# Mutating a nanobody against a bacterial DUF5615 protein

The nanobody covers a surface of helices and loops on its target, a bacterial DUF5615 domain-containing protein. Leucine, alanine, proline and glycine form a nonpolar patch there, bordered by acidic residues and arginines. All structures and binding effects here are computed, not measured.

Target sequence: MRLLIDAQLSGRRIARPLLLDGHDVLALSDRPDLDGLADPGVLALAVAEDRILVTRNSRDFSPLLREWAEAGRAHAGCVLIWTFRGSDYGPIIEGLRRLLAERPEQSAWRDLTIAL

Starting nanobody: QLQLVESGGGLVQPGGSLRLSCEASGFLVSNALVGWYRQAPGKQRELVAYILPYGWTGYADSVKGRFTISRDNAKNTVYLQMNSLRPEDTAIYYCAKYGGGRGRSGSIYWGKGTPVTVSS

In silico complex, binder last:
């Protein structure tokens, strides 16, 4: 599966286990050349790269996703992490593994937003 | 196949203006996330401005209110209008396209750059 991990999530702790599972993971925490993209830019990058966006920043991304849906703008899928702290690496990883196993086709994530 | 050609750089006095152009080929700027980066001597490249397919724009705090990014879809060109230039704006300015050419993931495609010097 193709994923984009928002900068507030650890690339080493979250993205690397998913990479070892065989996923194609872009971790923004590992890409300082992508620093400066605001949330609309991060979402647009995820769409351009056909990646499921994974973020703990549901506060800022939820209204953005609603605005996109109302404007008829498609996205490649989004996981909003609500119940875990950024340091809860194990629960986040296992939650992501479960969600990805339940929907193993990339296209099934189009316009889908799931809370974790 | 992808190509980004920057032009419009040069020497300008503080308070002056320049307009940079980035002519793209191999993709449509209307469908892409395109940005301007700059690299000053001894520093890392930094994002200056970007434009989204839906016309949304973003700017670094250091240039807000002075720089404007825009595009002309008919010419497949992205512009950076730079007003009220300061010596700290001295850098090589690069046009960038996010997202890969064929088979590339997470890539930024870079132009060759156009130098801008702001000096009295």
């Amino acid at each position: 599966m193709r994923l984009l991990i928002d900068a507030q999530l650890s690339g080493r702790r979250i993205a690397r286990p998913l990479l070892l599972d065989g996923h194609d993971v872009l971790a923004l925490s590992d890409r300082p050349d992508l620093d400066g993209l605001a949330d609309p830019g991060v979402l647009a990058l995820a769409v351009a790269e056909d990646r499921i966006l994974v973020t703990r920043n549901s506060r800022d991304f939820s209204p953005l996703l609603r605005e996109w849906a109302e404007a008829g703008r498609a996205h490649a899928g989004c996981v909003l992490i609500w119940t875990f702290r950024g340091s809860d690496y194990g629960p986040i990883i296992e939650g992501l593994r479960r969600l990805l196993a339940e929907r193993p086709e990339q296209s099934a994530w189009r316009d889908l937003t799931i809370a974790l | 196949q992808l190509q980004l050609v920057e032009s419009g750089g040069g020497l300008v006095q503080p308070g002056g203006s320049l307009r940079l152009s980035c002519e793209a080929s191999g993709f449509l700027v209307s469908n892409a996330l395109v940005g301007w980066y700059r690299q000053a001597p001894g520093k890392q490249r930094e994002l200056v401005a970007y434009i989204l397919p839906y016309g949304w724009t973003g700017y670094a705090d250091s240039v807000k209110g002075r720089f404007t990014i825009s595009r002309d879809n008919a010419k497949n060109t992205v512009y950076l209008q730079m007003n009220s230039l300061r010596p700290e704006d001295t850098a090589i300015y690069y046009c960038a396209k996010y997202g890969g050419g064929r088979g590339r993931s997470g890539s930024i495609y870079w132009g060759k750059g156009t130098p801008v010097t702001v000096s009295s």

Numbering runs sequentially along each chain, without an antibody scheme. Each candidate mutates the baseline, the best nanobody so far.

## Candidate 1: Tyr50→Leu

Tyr50 in CDR2 rests against target Leu37 and hydrogen-bonds to the backbone of target Ala38. Leucine here is predicted to impair binding and is not kept. No reliable complex emerges, but leucine lacks both ring and hydroxyl, and either loss could matter.

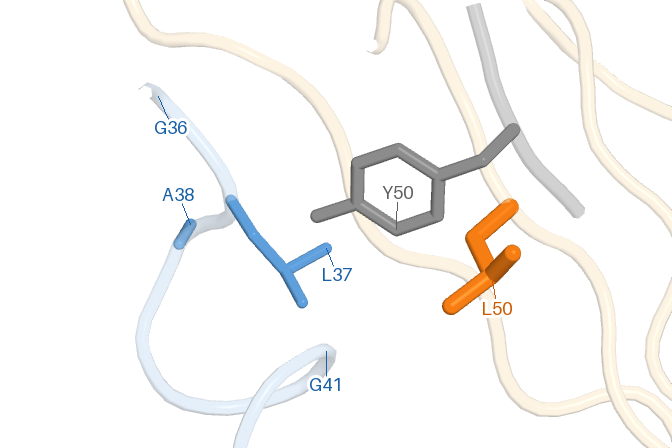
Tyr50→Leu, with the old side chain gray, the new one orange, and target residues including Leu37 and Ala38 blue. These views use one predicted model apiece and draw its polar contacts as dashes; the discussion ignores those that don't recur across predictions.

## Candidate 2: Leu33→Thr

In CDR1, Leu33 touches target Leu45. The mutation is predicted to impair binding, so leucine stays. The variant's placement is uncertain; a smaller, more polar side chain probably covers this nonpolar spot poorly.

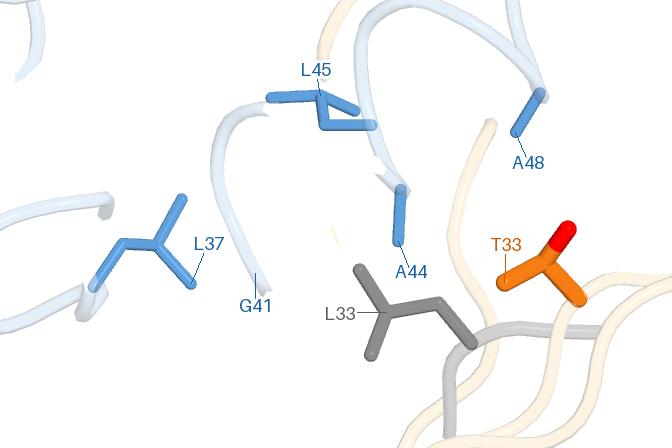
Leu33→Thr beside target Leu37, Ala44 and Leu45.

## Candidate 3: Ser105→Tyr

Ser105 in CDR3 hydrogen-bonds to target Arg51. Tyrosine is predicted to impair binding and is set aside. Its contacts cannot be assigned with confidence, though the ring may be too bulky for this position.

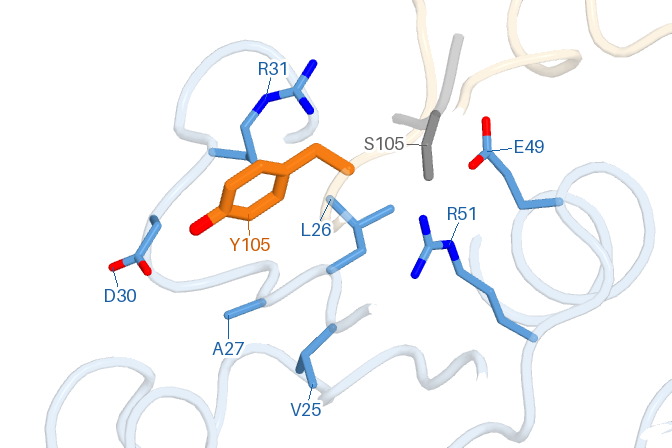
Ser105→Tyr, overlaid on the baseline pose, near target Leu26, Arg31 and Arg51.

## Candidate 4: Gly100→Tyr

Gly100 in CDR3 only grazes target Glu49. With tyrosine, binding is predicted to be impaired, and the baseline stands. The model settles on no clear arrangement. The loop may need glycine's small size or backbone freedom.

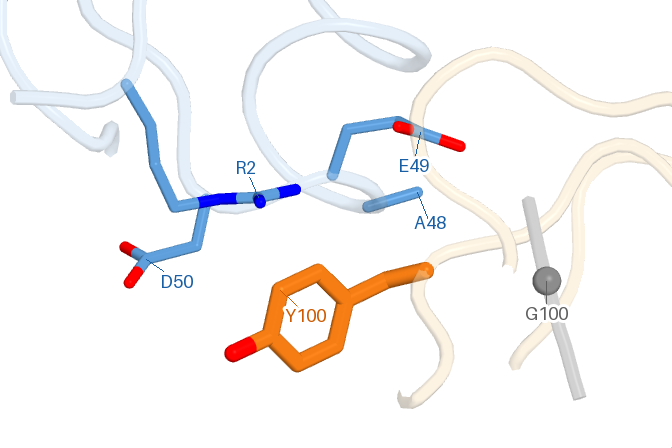
Gly100→Tyr, placed on the baseline pose, near target Ala48, Glu49 and Asp50.

## Candidate 5: Tyr54→Gln

Tyr54 in CDR2 lies against target Arg73. Glutamine is predicted to impair binding and is dropped. The resulting geometry is unresolved, but aromatic rings often stack well on arginine, and a flexible amide is plausibly a poor substitute.

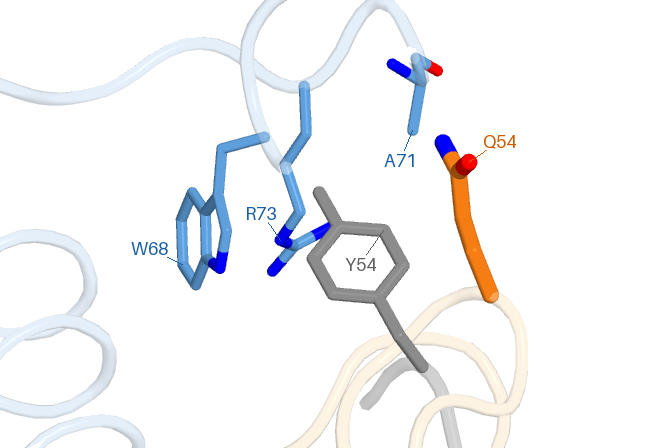
Tyr54→Gln with target Trp68, Ala71 and Arg73.

## Candidate 6: Tyr54→Asp and Trp56→Phe

While Tyr54 meets target Arg73, its CDR2 neighbor Trp56 contacts target Pro40, Leu64 and Glu67. Together the mutations are predicted to impair binding, and neither is kept. No dependable structure shows whether aspartate pairs with the arginine. Lost aromatic surface is a possible cause, though the two effects cannot be separated.

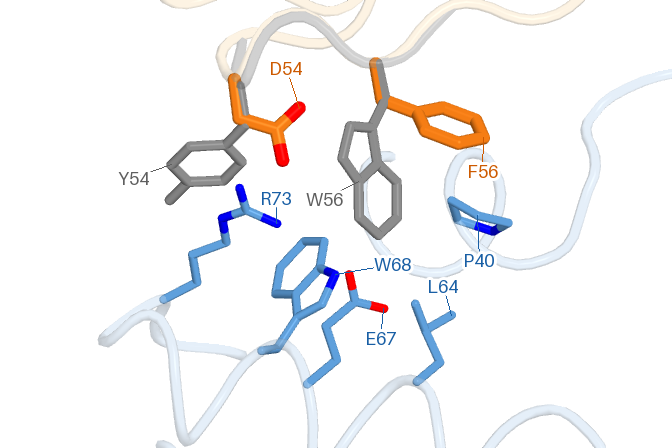
Tyr54→Asp and Trp56→Phe, overlaid on the baseline pose, with target Pro40, Leu64 and Arg73.

## Candidate 7: Leu33→Ile

Binder Leu33, against target Leu45, is exchanged for its isomer. This is predicted to improve binding, and Ile33 enters the baseline. Isoleucine keeps the old contact and also reaches target Ala44. Threonine branches at the same carbon yet fares worse, so the benefit likely requires hydrophobic bulk as well as shape.

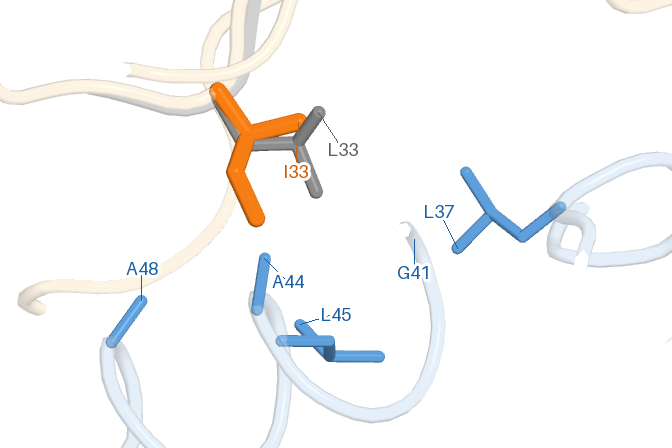
Leu33→Ile among target Gly41, Ala44 and Leu45.

## Candidate 8: Leu52→Asn and Gly103→Ala

Leu52 in CDR2 covers target Pro40, Gly41 and Ala44, whereas Gly103 in CDR3 has no lasting contact. The pair is predicted to impair binding severely and is discarded. The complex is poorly defined. A polar amide on a nonpolar helix face is a reasonable suspect, but the alanine may contribute.

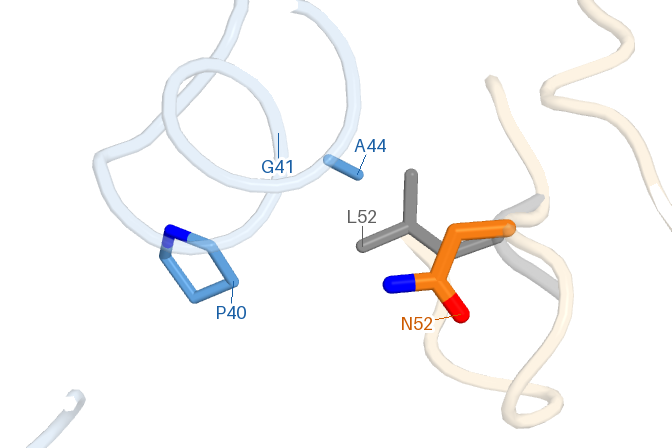
Leu52→Asn, superimposed on the baseline pose, facing target Pro40, Gly41 and Ala44.

## Candidate 9: Tyr50→Asn and Tyr98→Phe

Binder Tyr50 engages target Leu37 and Ala38, and Tyr98 in CDR3 leans on target Leu34. Changing both is predicted to impair binding greatly, leaving the baseline as it is. There is no trustworthy pose to inspect. Losing the ring and hydroxyl at binder position 50 could be costly, but this candidate alone cannot apportion the effect.

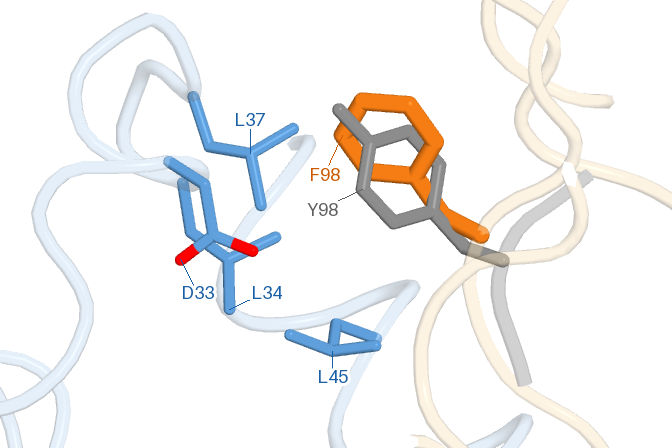
Tyr98→Phe near target Asp33, Leu34, Leu37 and Leu45.

## Candidate 10: Tyr98→Phe

Binder Tyr98, in contact with target Leu34, now changes alone. The mutation is predicted to improve binding greatly, and Phe98 joins Ile33 in the baseline.

The ring meets both Leu34 and Leu37 of the target. Elsewhere, binder Leu47 gains contact with target Leu37, and binder Ser105 adds a hydrogen bond to target Asp24. Removing the hydroxyl probably spares the cost of burying a polar group among leucines. The result also points to Tyr50→Asn as the harmful part of candidate 9.

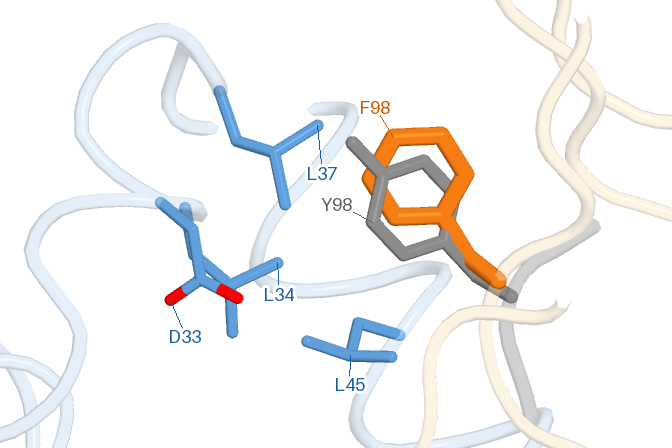
Tyr98→Phe amid target Leu34, Leu37 and Leu45.

## Candidate 11: Leu52→Met

Binder Leu52 sits over target Pro40, Gly41 and Ala44. Methionine is predicted to impair binding sharply and is not adopted. It still touches the proline and alanine but loses the glycine. That modest change hardly explains so large an effect, although leucine's branched, less flexible shape may fit the helix better.

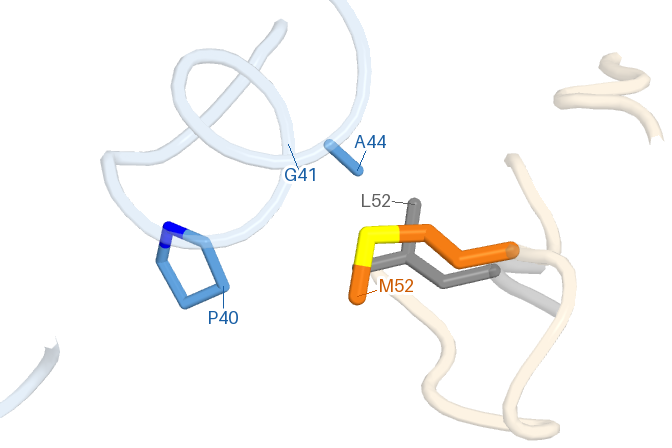
Leu52→Met against target Pro40, Gly41 and Ala44.

## Candidate 12: Ser105→Gly

Binder Ser105 currently hydrogen-bonds to target Asp24 and Arg51. Glycine leaves predicted binding essentially unchanged, and the baseline retains serine. A backbone hydrogen bond to target Arg31 replaces the earlier bonds, suggesting that the hydroxyl is dispensable if the residue stays small.

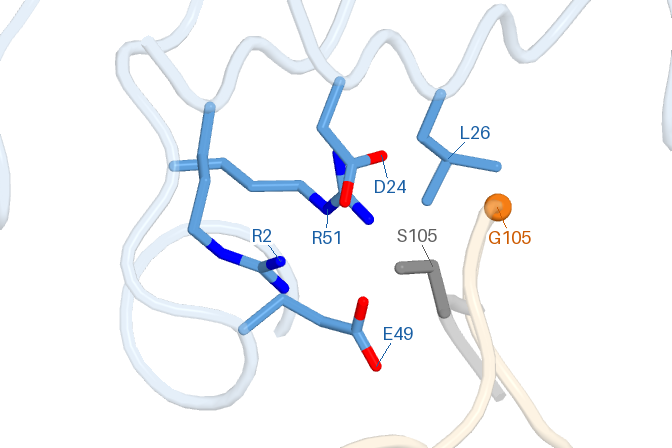
Ser105→Gly with target Asp24, Glu49 and Arg51.

## Candidate 13: Gly99→Leu

Gly99 in CDR3 brushes target Leu45 and Glu49. A large impairment of binding is predicted for leucine, so glycine remains.

The new side chain finds no stable partner. Binder Ser105 loses its bonds to target Asp24 and Arg51, and binder Ile108 leaves target Leu34. Target Arg2 instead bonds to the backbone of binder Gly101 and meets binder Arg102, bringing like charges together. The added bulk seems to rearrange the loop.

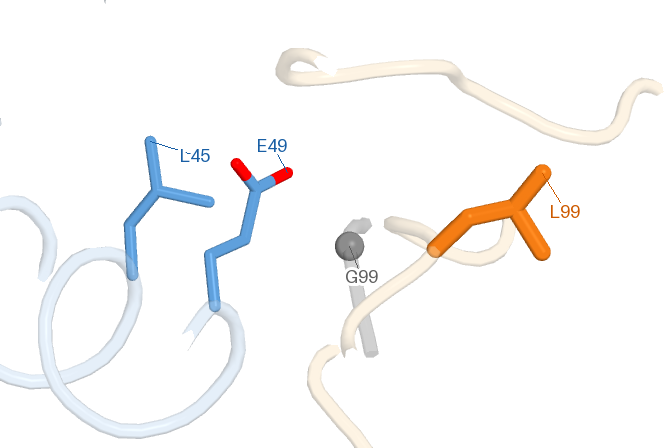
Gly99→Leu beside target Leu45 and Glu49.

## Candidate 14: Ile108→Tyr

Ile108 in CDR3 nestles against target Asp33 and Leu34. Tyrosine is predicted to impair binding strongly and is rejected. It keeps the leucine contact and hydrogen-bonds to the aspartate, while binder Ser105 loses its bond to target Asp24. The larger ring may disturb the loop more than its hydrogen bond repays.

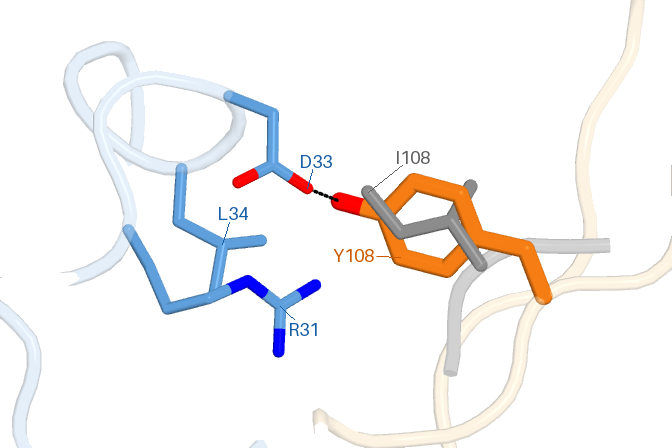
Ile108→Tyr near target Arg31, Asp33 and Leu34.

## Candidate 15: Pro53→Ala and Ser107→Asp

Pro53 in CDR2 makes no persistent contact, and Ser107 in CDR3 only skims target Glu49. The combination is predicted to improve binding, and both mutations are carried forward.

Binder Ala53 also lacks a steady partner, and Asp107 makes only glancing contact with target Arg31. The binder's backbone gains hydrogen bonds, from Gly100 to target Glu49 and from Arg104 to target Arg2 and Arg51, while binder Ser105 releases target Asp24 and Arg51. CDR3 may settle more favorably along this charged border, but neither mutation can be credited alone.

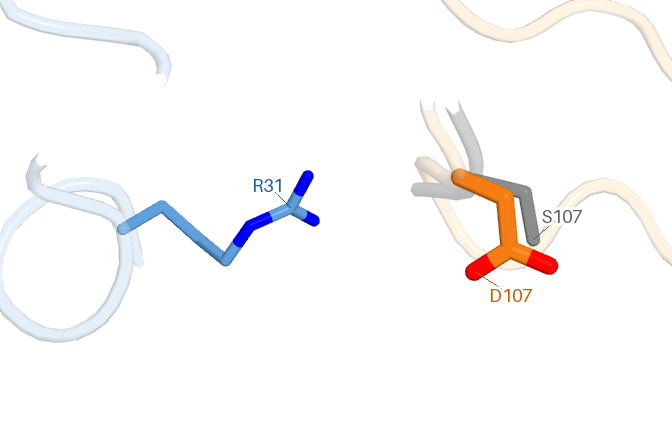
Ser107→Asp with target Arg31.

## Candidate 16: Ile108→Tyr

In the updated baseline, Ile108 still touches target Asp33 and Leu34. Once again tyrosine is predicted to impair binding strongly, and isoleucine stays. The ring contacts target Leu34, but binder Phe98 no longer does. Binder Arg104 loses its backbone bonds to target Arg2 and Arg51, although binder Ser105 regains a bond to the latter. Crowding would fit the results in both backgrounds.

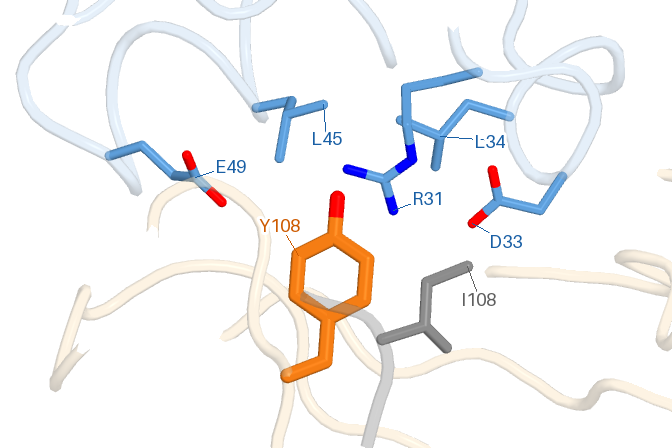
Ile108→Tyr among target Arg31, Asp33, Leu34 and Leu45.

## Candidate 17: Gly100→Phe

The backbone of binder Gly100 now hydrogen-bonds to target Glu49. Phenylalanine is predicted to impair binding and is not retained. It makes only faint contact with target Ala48 and Glu49, and the backbone bonds to that glutamate from binder positions 100 and 105 disappear. As with tyrosine, a ring probably hinders the loop's close approach.

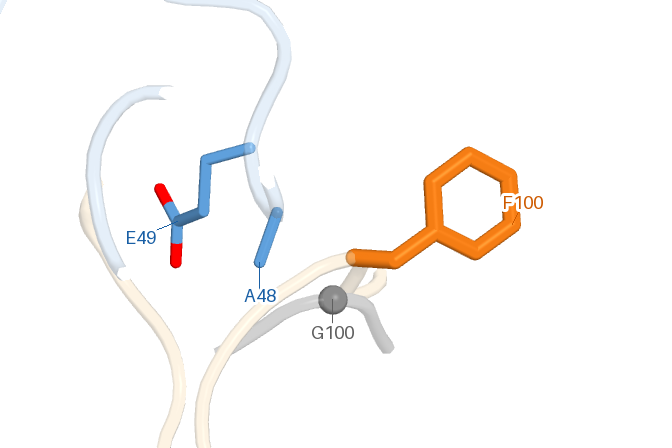
Gly100→Phe beside target Ala48 and Glu49.

## The design with Leu33→Ile, Pro53→Ala, Tyr98→Phe and Ser107→Asp

Candidate 15 is the best overall. Its interface is modelled with confidence, and its four accumulated mutations are predicted to improve binding greatly over the start.

Final nanobody: QLQLVESGGGLVQPGGSLRLSCEASGFLVSNAIVGWYRQAPGKQRELVAYILAYGWTGYADSVKGRFTISRDNAKNTVYLQMNSLRPEDTAIYYCAKFGGGRGRSGDIYWGKGTPVTVSS

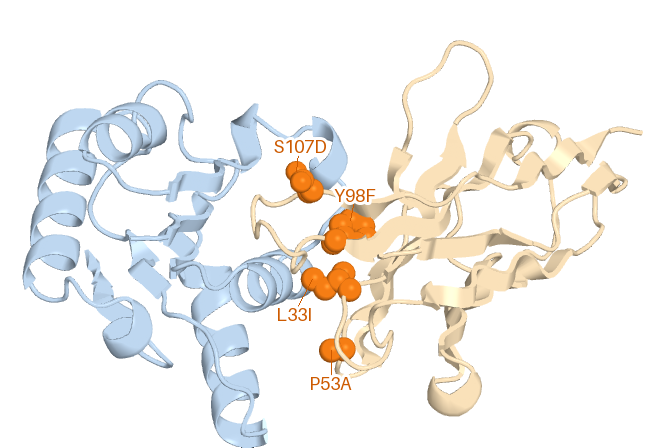
The final complex, with the target pale blue, the binder pale orange, and side chains that differ from the start as orange spheres.

## What this target wants

The predictions favor closely fitted hydrophobic side chains over the nonpolar patch. Binder Ile33 covers target Ala44 and Leu45, binder Leu52 covers target Pro40, Gly41 and Ala44, and binder Phe98 and Ile108 share target Leu34. Shape and polarity both appear to count, since even conservative exchanges shift predicted binding.

In CDR2, they favor keeping the aromatics: Tyr50 against target Leu37 and Ala38, and Tyr54 against target Trp68 and Arg73. Binder Trp56 rests on target Pro40 but is never changed alone. Framework Tyr37 and Leu47 also contact the target and remain untested.

Along the charged border, the favored CDR3 uses its backbone to bond with target Arg2, Arg31, Glu49 and Arg51, while binder Arg104 forms a salt bridge with target Asp50. The models prefer glycine at binder positions 99 and 100, a small residue at 105, and Ala53 with Asp107 as a pair. They argue against added bulk at 99, 100, 105 or 108, hydroxyl groups at 33 or 98, and replacing the binder's Tyr50, Leu52 or Tyr54.